# Interface substitutions in an antibody Fv against a YCII-related protein

A site that mixes acidic and basic helical residues with small nonpolar ones poses a problem of balance: a binder must cover the nonpolar surface without leaving nearby charges unpaired. Here that site belongs to a bacterial YCII-related domain-containing protein, and the binder is an antibody Fv. All structures and binding effects are computed, not measured.

Target sequence: MPTFITIGYGDEAGYRRLSDERKRAAHARDDELSASGARIGRAGDPIQVRNPDGAGVRVEPGPFLRSTLPIAGFAVIEAEDLDTAIERVSHTPCAMAHGVVEVWPLLP

Starting Fv: VH: QVQLVQSGAEVKKPGSSVKVSCKASGGTFSDDFVSWVRQAPGQGLEYLGEVGLYFGFTNYNKKFKGRVTITADKSTSTAYMELSSLRSEDTAVYYCARDGSDDPDDDGAGSYWGQGTMVTVSS VL: DVVMTQSPLSLPVTLGQPASISCRSSQSLLDDDGDTFLNWFQQRPGQSPRRLIYKVSNRISGVPDRFSGSGSGTDFTLKISRVEAEDVGVYYCMQSLEWPLTFGQGTKLEIK

The predicted pose of the binder on its target:
Amino acid sequence: MPTFITIGYGDEAGYRRLSDERKRAAHARDDELSASGARIGRAGDPIQVRNPDGAGVRVEPGPFLRSTLPIAGFAVIEAEDLDTAIERVSHTPCAMAHGVVEVWPLLP
Amino acid sequence: QVQLVQSGAEVKKPGSSVKVSCKASGGTFSDDFVSWVRQAPGQGLEYLGEVGLYFGFTNYNKKFKGRVTITADKSTSTAYMELSSLRSEDTAVYYCARDGSDDPDDDGAGSYWGQGTMVTVSS
Amino acid sequence: DVVMTQSPLSLPVTLGQPASISCRSSQSLLDDDGDTFLNWFQQRPGQSPRRLIYKVSNRISGVPDRFSGSGSGTDFTLKISRVEAEDVGVYYCMQSLEWPLTFGQGTKLEIK
């Protein structure tokens, strides 16, 4: 079964605008995904690592990726196809809360 | 019911920092927001920043330009606001406020308020 | 930032008479789902603010029905049908559509 990596981008203002009922429904979709075997996690603080030519490791705190919205979390999802993966994430917190969920097929 | 209890009044010198706590008791410490709002004497209300309890993100009012740090500790149901590089114009009552509502259509913005913490900045 | 402008800033009212407070936003408070994020708060003397109304016209549980809100787009009104002594305080409109959340200047309601 194909694997998809998702990246959730959160919008705190958009999340605030969701009603309490919609917030609970979105969290329940995350719970359903997790119960079905998806691995879901919140993003911690990123660290940049470089070691050009193997000549020495350099570590720098902070994200390399710059985006309009901050990254809130990640998921590893198995689905028959991209359309199914989209459906499974379309009601999760980032998708519902005026944020974005990027769905990346993991190539063999 | 949800109650928010803040730390006591503070007198500070210009250039120093203050850290105000806000402990929630009663009810449930939800996945909503904790916000900090200030009110200078005789003035209106002004948002400093917030932390979202679910995502853990913070938003800060640009007016304060990196002087505000807001954190929350779910295990103790306590939020904190630290304001650095204090100036006399930072003299105000500082409130914590929390979202929440029993109406499913309501975002609950500013439903519960702490009692306020007077911070006085003087030379 | 969204600027919220209230009028009047001072509102003396005879006990038992109606009161009306206007609030104007510098931009529409309507979101892409069709909801309008305008709130009304009351601050009694010496007390913390208290939320009265959300989404223009929806009273918070426990708020007396003499309080009502109306309006759309950028123009909003809070009405008190019969002012009581306990209504003394400062009233704020607040938008919750965009960060930073912003309040109007406040309207001080006093009994004549």

Numbering is sequential along each chain. Binder residues carry the prefix VH or VL, and unprefixed residues belong to the target. Each candidate is compared with its parent, the best design so far.

## VH D107→N + VL W99→L

These substitutions lie in CDR-H3 and CDR-L3. The starting Fv cannot be placed reliably, so its contacts are unknown. Predicted binding is improved, and this candidate becomes the parent. VH N107 hydrogen-bonds to the R16 backbone and rests against R16 and R17, while VL L99 meets E12 and A13. A neutral amide and a smaller hydrophobe may fit this helix better, though their contributions cannot be separated.

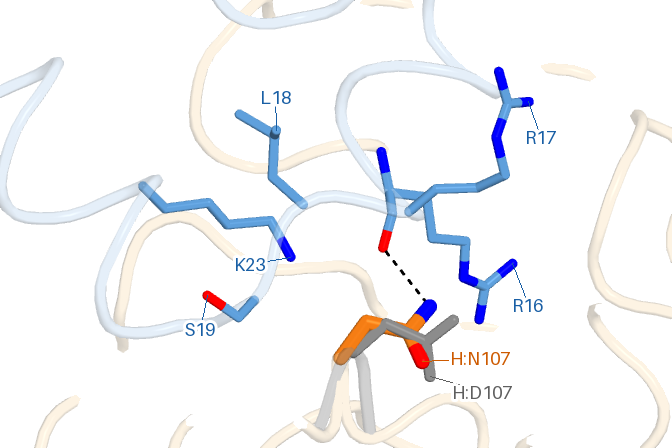
VH D107→N near target R16, R17 and K23, with the old side chain gray, the new one orange and target residues blue. In every panel, a dashed line is a polar contact in that particular model; the text counts only contacts that most of the models share.

## VL L99→I + VL L101→Q

In CDR-L3, VL L99 contacts E12 and A13, and VL L101 lies against R16. The pair is predicted to weaken binding and is discarded. No reliable pose emerges. Branching nearer the backbone, or a polar amide in place of leucine, may disturb packing.

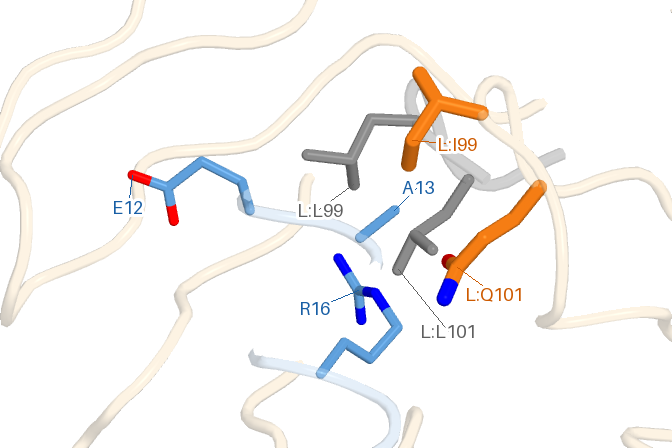
VL L99→I + VL L101→Q near target E12, A13 and R16.

## VL L97→Q + VL L101→W

VL L97, also in CDR-L3, touches R17 and hydrogen-bonds to it through its own backbone, while VL L101 contacts R16. Predicted binding is greatly reduced, so the parent stays. The new contacts are uncertain, but the space around the arginines may suit leucine better than polar or bulky groups.

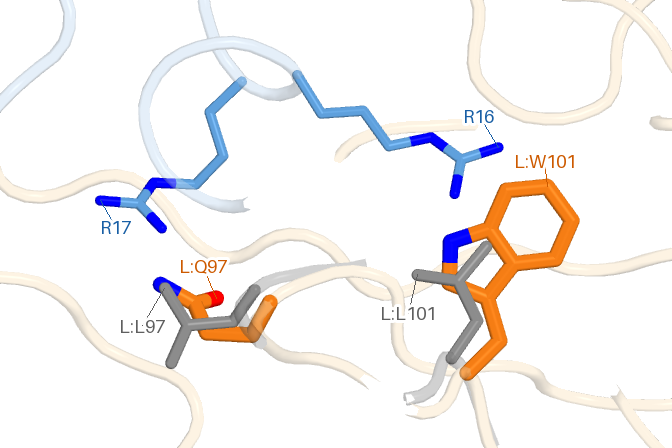
VL L97→Q + VL L101→W laid onto the parent's pose, beside target R16 and R17.

## VH F33→W + VH D106→H

VH F33 in CDR-H1 sits against E12, Y15 and R16, whereas VH D106 in CDR-H3 only grazes S19 and D20. This candidate is expected to be a much weaker binder and is dropped. Its placement is unresolved. The larger indole may crowd the helix, although the histidine could also contribute.

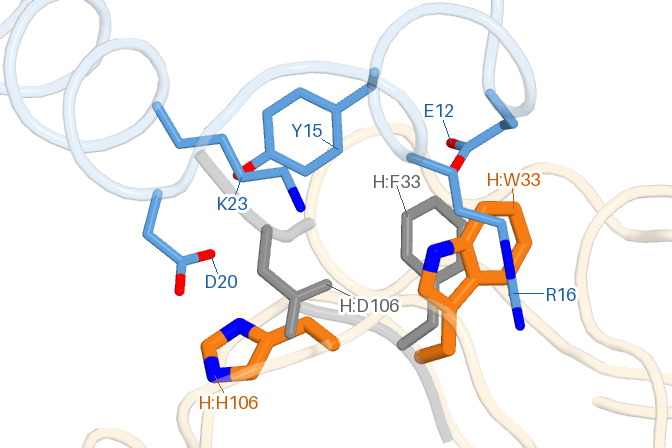
VH F33→W + VH D106→H near target E12, Y15, R16 and D20.

## VH F55→V + VL L99→W

VH F55 in CDR-H2 covers G10, Y15, A72, P93 and C94. VL L99, beside E12 and A13, reverts to tryptophan. The predicted effect is negative, and the parent is retained. No dependable complex results. Valine probably cannot span the patch that the ring covers, and tryptophan may be too large for its position.

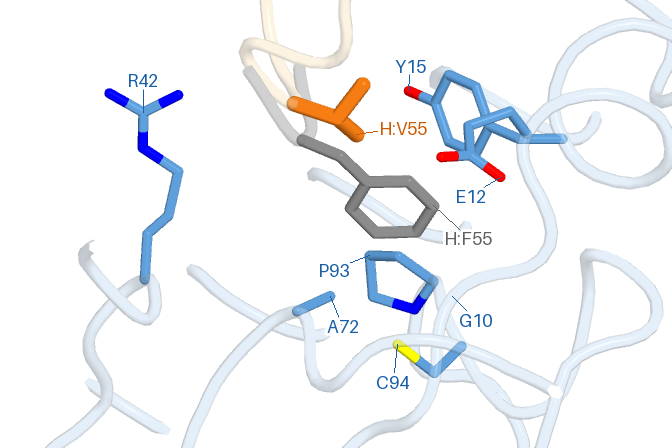
VH F55→V among target G10, Y15, A72, P93 and C94.

## VH Y54→L + VL F37→S

VH Y54 in CDR-H2 contacts Y15, H27 and P93, hydrogen-bonding to D30 through its side chain and R42 through its backbone. VL F37 in CDR-L1 rests on R17. The substitutions are predicted to be strongly deleterious and are not kept. The binding mode is undefined. Plausible costs are leucine's lack of a hydroxyl and the loss of an aromatic face against R17.

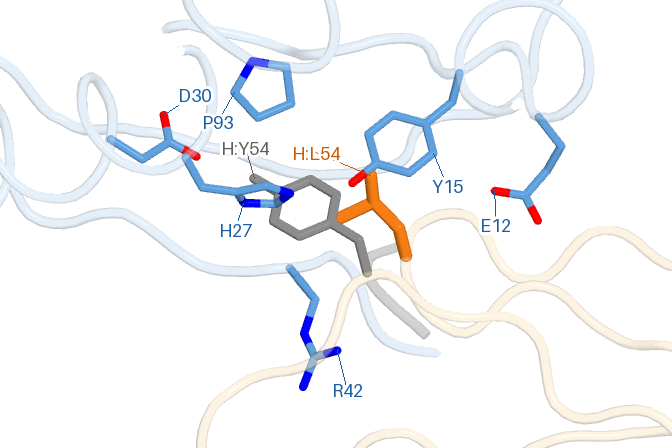
VH Y54→L near target Y15, H27, D30 and P93.

## VH D106→R + VH N107→R

VH D106 skims S19 and D20, and VH N107 bonds to the R16 backbone while touching R17. Predicted binding is sharply reduced, leaving the parent in place. The candidate has no trustworthy pose, perhaps because R16, R17 and K23 repel the added positive charges.

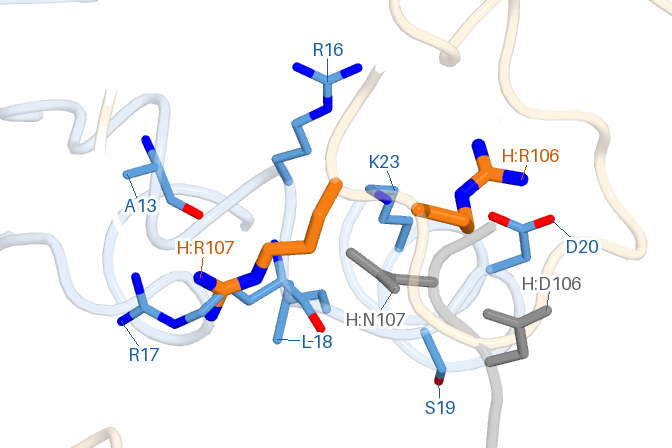
VH D106→R + VH N107→R laid onto the parent's pose, near target R16, R17, D20 and K23.

## VH F55→S + VL F37→Y

VH F55 occupies the patch around Y15, A72 and P93, and VL F37 contacts R17. These changes are predicted to weaken binding, and neither is retained. New contacts cannot be assigned. Serine, like valine, probably leaves the patch uncovered, but the tyrosine's effect is not isolated.

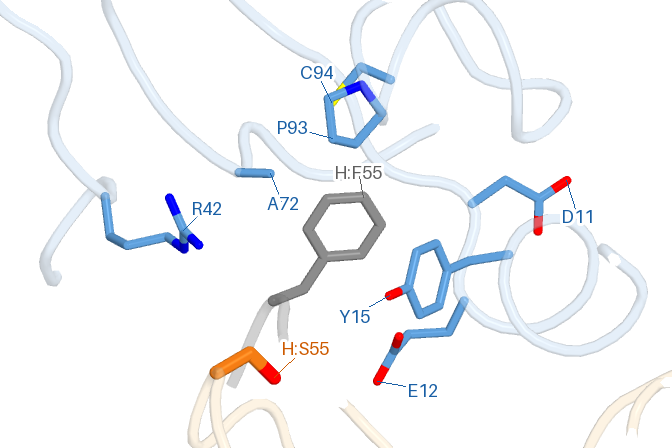
VH F55→S laid onto the parent's pose, near target Y15, A72, P93 and C94.

## VH D31→T + VH N107→Y

VH D31 in CDR-H1 touches H27, and its backbone hydrogen-bonds to Y15. VH N107 engages R16 and R17. A weaker binder is expected, so the parent stands. The pose is uncertain, but tyrosine is unlikely to reproduce the compact amide's bond to the R16 backbone.

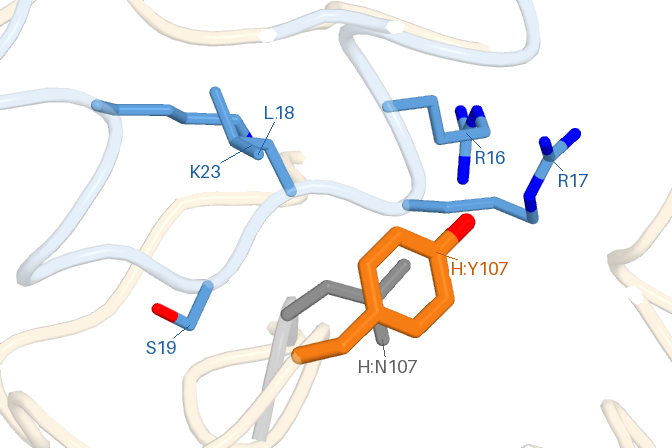
VH N107→Y near target R16, R17 and K23.

## VH D31→N + VL D32→I

VH D31 contacts Y15 and H27, while VL D32 in CDR-L1 hydrogen-bonds to H98. Predicted binding is essentially unchanged, and the parent is kept. VH N31 preserves the aspartate's contacts, but VL I32 only brushes H98. The bond from VL D33 to H98 also disappears, as does VH F55 packing against P93. Neither replaced charge appears essential, although opposing effects could cancel.

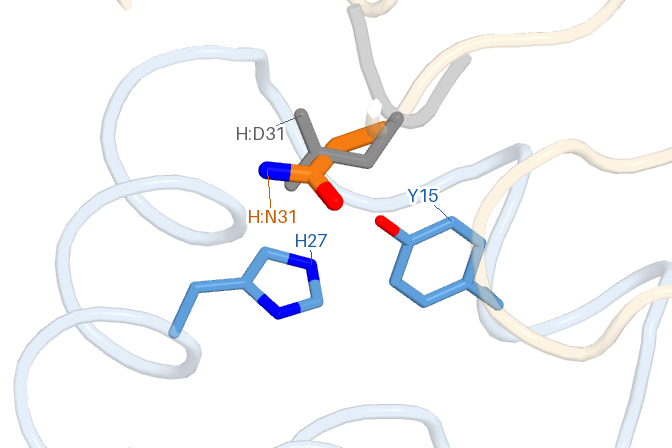
VH D31→N beside target Y15 and H27.

## VH Y54→P + VH N107→D

VH Y54 lies against Y15, H27 and P93 and bonds to D30 and R42. VH N107, which bonds to the R16 backbone, reverts to aspartate. The predicted effect is strongly negative, and the candidate is set aside. It cannot be positioned with confidence. Lost hydrogen-bond donors may be responsible: proline has neither a hydroxyl nor a backbone NH, and a carboxylate cannot donate to a carbonyl.

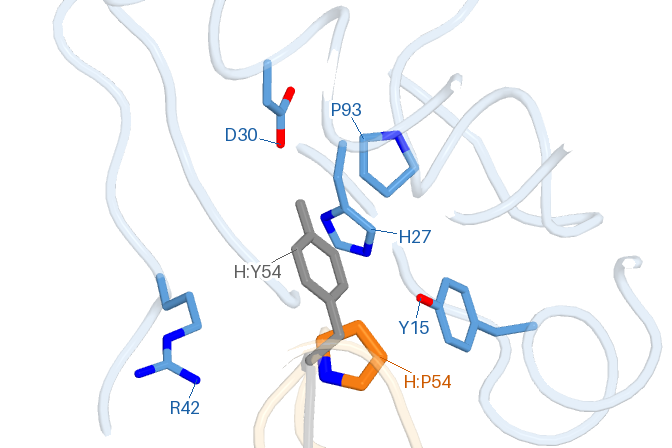
VH Y54→P near target Y15, H27, D30 and R42.

## VH D32→Y + VH N107→D

VH D32 in CDR-H1 forms a salt bridge with K23 but sits near the like-charged D20. VH N107 contacts R16 and R17. The combination is predicted to weaken binding greatly and is rejected. No reliable geometry is available, but losing the salt bridge and the amide may outweigh any relief of repulsion.

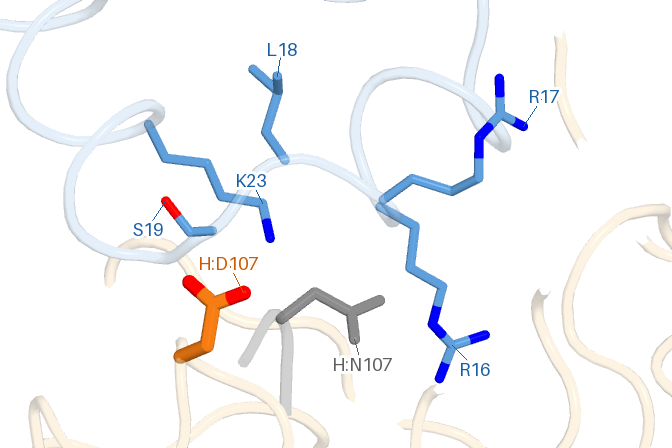
VH N107→D laid onto the parent's pose, near target R16, R17 and K23.

## VH D32→Y + VH N107→R

VH D32, the partner of K23, again becomes tyrosine, now with arginine replacing VH N107 beside R16 and R17. Predicted binding is greatly reduced, and the parent remains. The interface is unresolved. Both charges fare poorly at VH 107, which fits a preference for a neutral amide, though the shared tyrosine could explain both results.

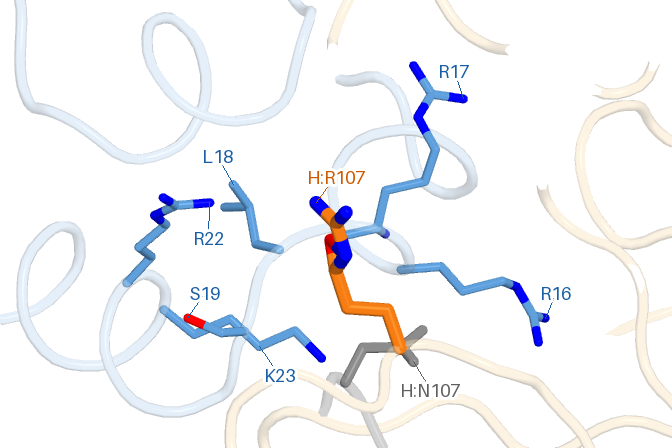
VH N107→R near target R16, R17, R22 and K23.

## VH F33→V + VH G110→M

VH F33 contacts E12, Y15 and R16, while VH G110 in CDR-H3 has no consistent partner. The pair is predicted to be beneficial and defines the new parent. VH V33 retains packing with R16, which VH M110 touches lightly. VH E50 now also packs against R16, and the VH N107 backbone bonds to K23, while VH S35 loses its bond to R16. Given the earlier tryptophan result, less bulk at VH 33 may let the helix settle better, but methionine may share the credit.

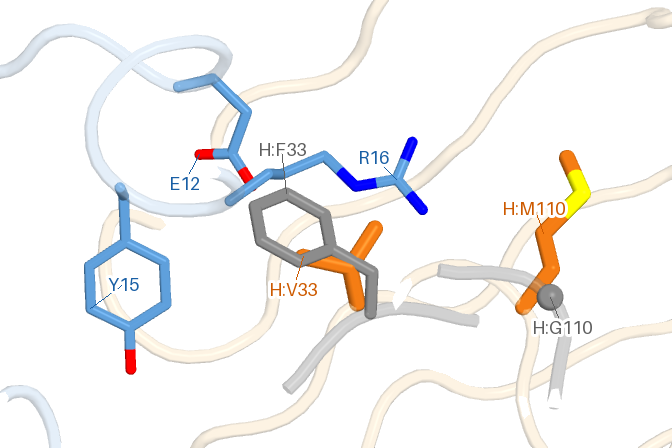
VH F33→V + VH G110→M near target E12, Y15 and R16.

## VH Y54→T + VH D105→Y

VH Y54 contacts Y15, H27 and P93 and bonds to D30 and R42. VH D105 in CDR-H3 lies near the like-charged E21. These substitutions are predicted to strengthen binding and are carried forward. VH T54 keeps the packing but hydrogen-bonds to Y15 and H27 instead, which leucine and proline side chains cannot do. VH Y105 only grazes S19, so any benefit there probably comes from removing repulsion. VH P104 gains backbone-to-backbone bonds with D20 and E21, VH S35 regains its bond to R16, and the VH S101 backbone releases D20.

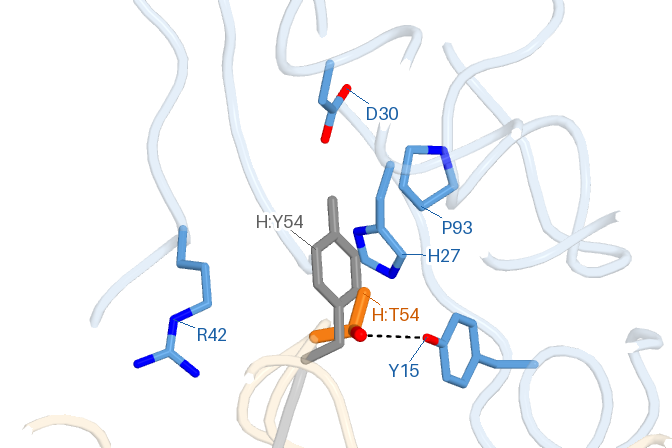
VH Y54→T near target Y15, H27, D30 and P93.

## VH D103→N + VH D106→S

In CDR-H3, VH D103 has marginal contact with D20, and VH D106 pairs with it backbone to backbone. This candidate is expected to be a much weaker binder and is not adopted. Both new residues preserve those contacts. Elsewhere, VH E50 stops packing against R16, the backbones of VH P104 and VH N107 release S19 and K23 respectively, and VH D32 approaches the like-charged D20. However, backbone bonds form from VH G52 to E12 and VH S101 to D20. These mixed changes do not explain so large an effect.

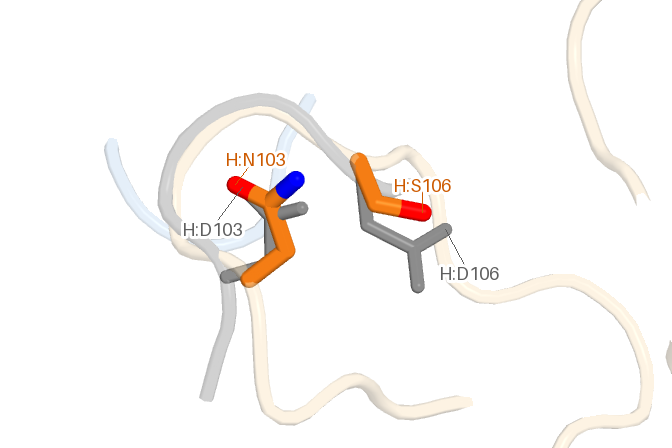
VH D103→N + VH D106→S, with no target residue close enough to be drawn.

## The resulting design and what the target favors

The best design carries VH D107→N + VL W99→L + VH F33→V + VH G110→M + VH Y54→T + VH D105→Y. Its predicted binding is greatly improved over the start, and its interface is modelled with moderate confidence.

Final Fv: VH: QVQLVQSGAEVKKPGSSVKVSCKASGGTFSDDVVSWVRQAPGQGLEYLGEVGLTFGFTNYNKKFKGRVTITADKSTSTAYMELSSLRSEDTAVYYCARDGSDDPYDNGAMSYWGQGTMVTVSS VL: DVVMTQSPLSLPVTLGQPASISCRSSQSLLDDDGDTFLNWFQQRPGQSPRRLIYKVSNRISGVPDRFSGSGSGTDFTLKISRVEAEDVGVYYCMQSLELPLTFGQGTKLEIK

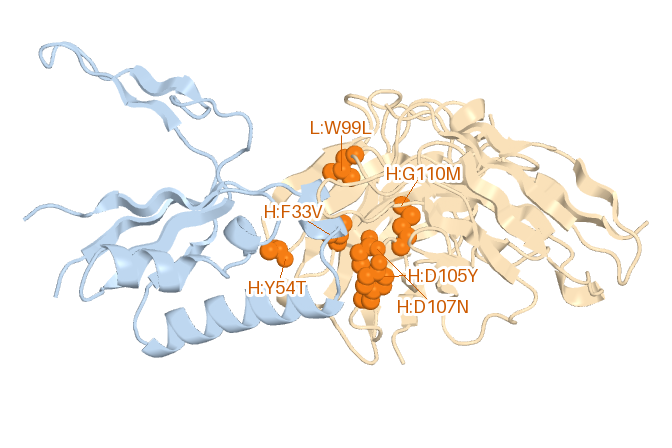
The final complex, with the target pale blue, the binder pale orange and side chains that differ from the start as orange spheres.

The predictions favor surrounding R16 and R17 with both acidic and nonpolar partners. VH E50 and VH D99 form salt bridges with R16, and VL D31 with R17. VH V33 and VL L101 pack against R16, VL F37 against R17, and VL L99 against E12 and A13. VH 107 appears to need a compact, neutral donor for the R16 backbone.

In CDR-H2, the predictions favor a small hydroxyl-bearing residue at VH 54, beside Y15 and H27, and an aromatic ring at VH 55, with VH F57 extending coverage to P70 and I71. CDR-H3 meets D20 and E21 largely through its backbone. Removing the charge at VH 105 accompanies a predicted gain, whereas neutralizing VH D103 and VH D106 together is strongly disfavored.

The predictions argue against tryptophan at VH 33, VL 99 or VL 101, small residues at VH 55, and charge or bulk at VH 107. Because every candidate changes two residues, these single-position preferences remain inferences.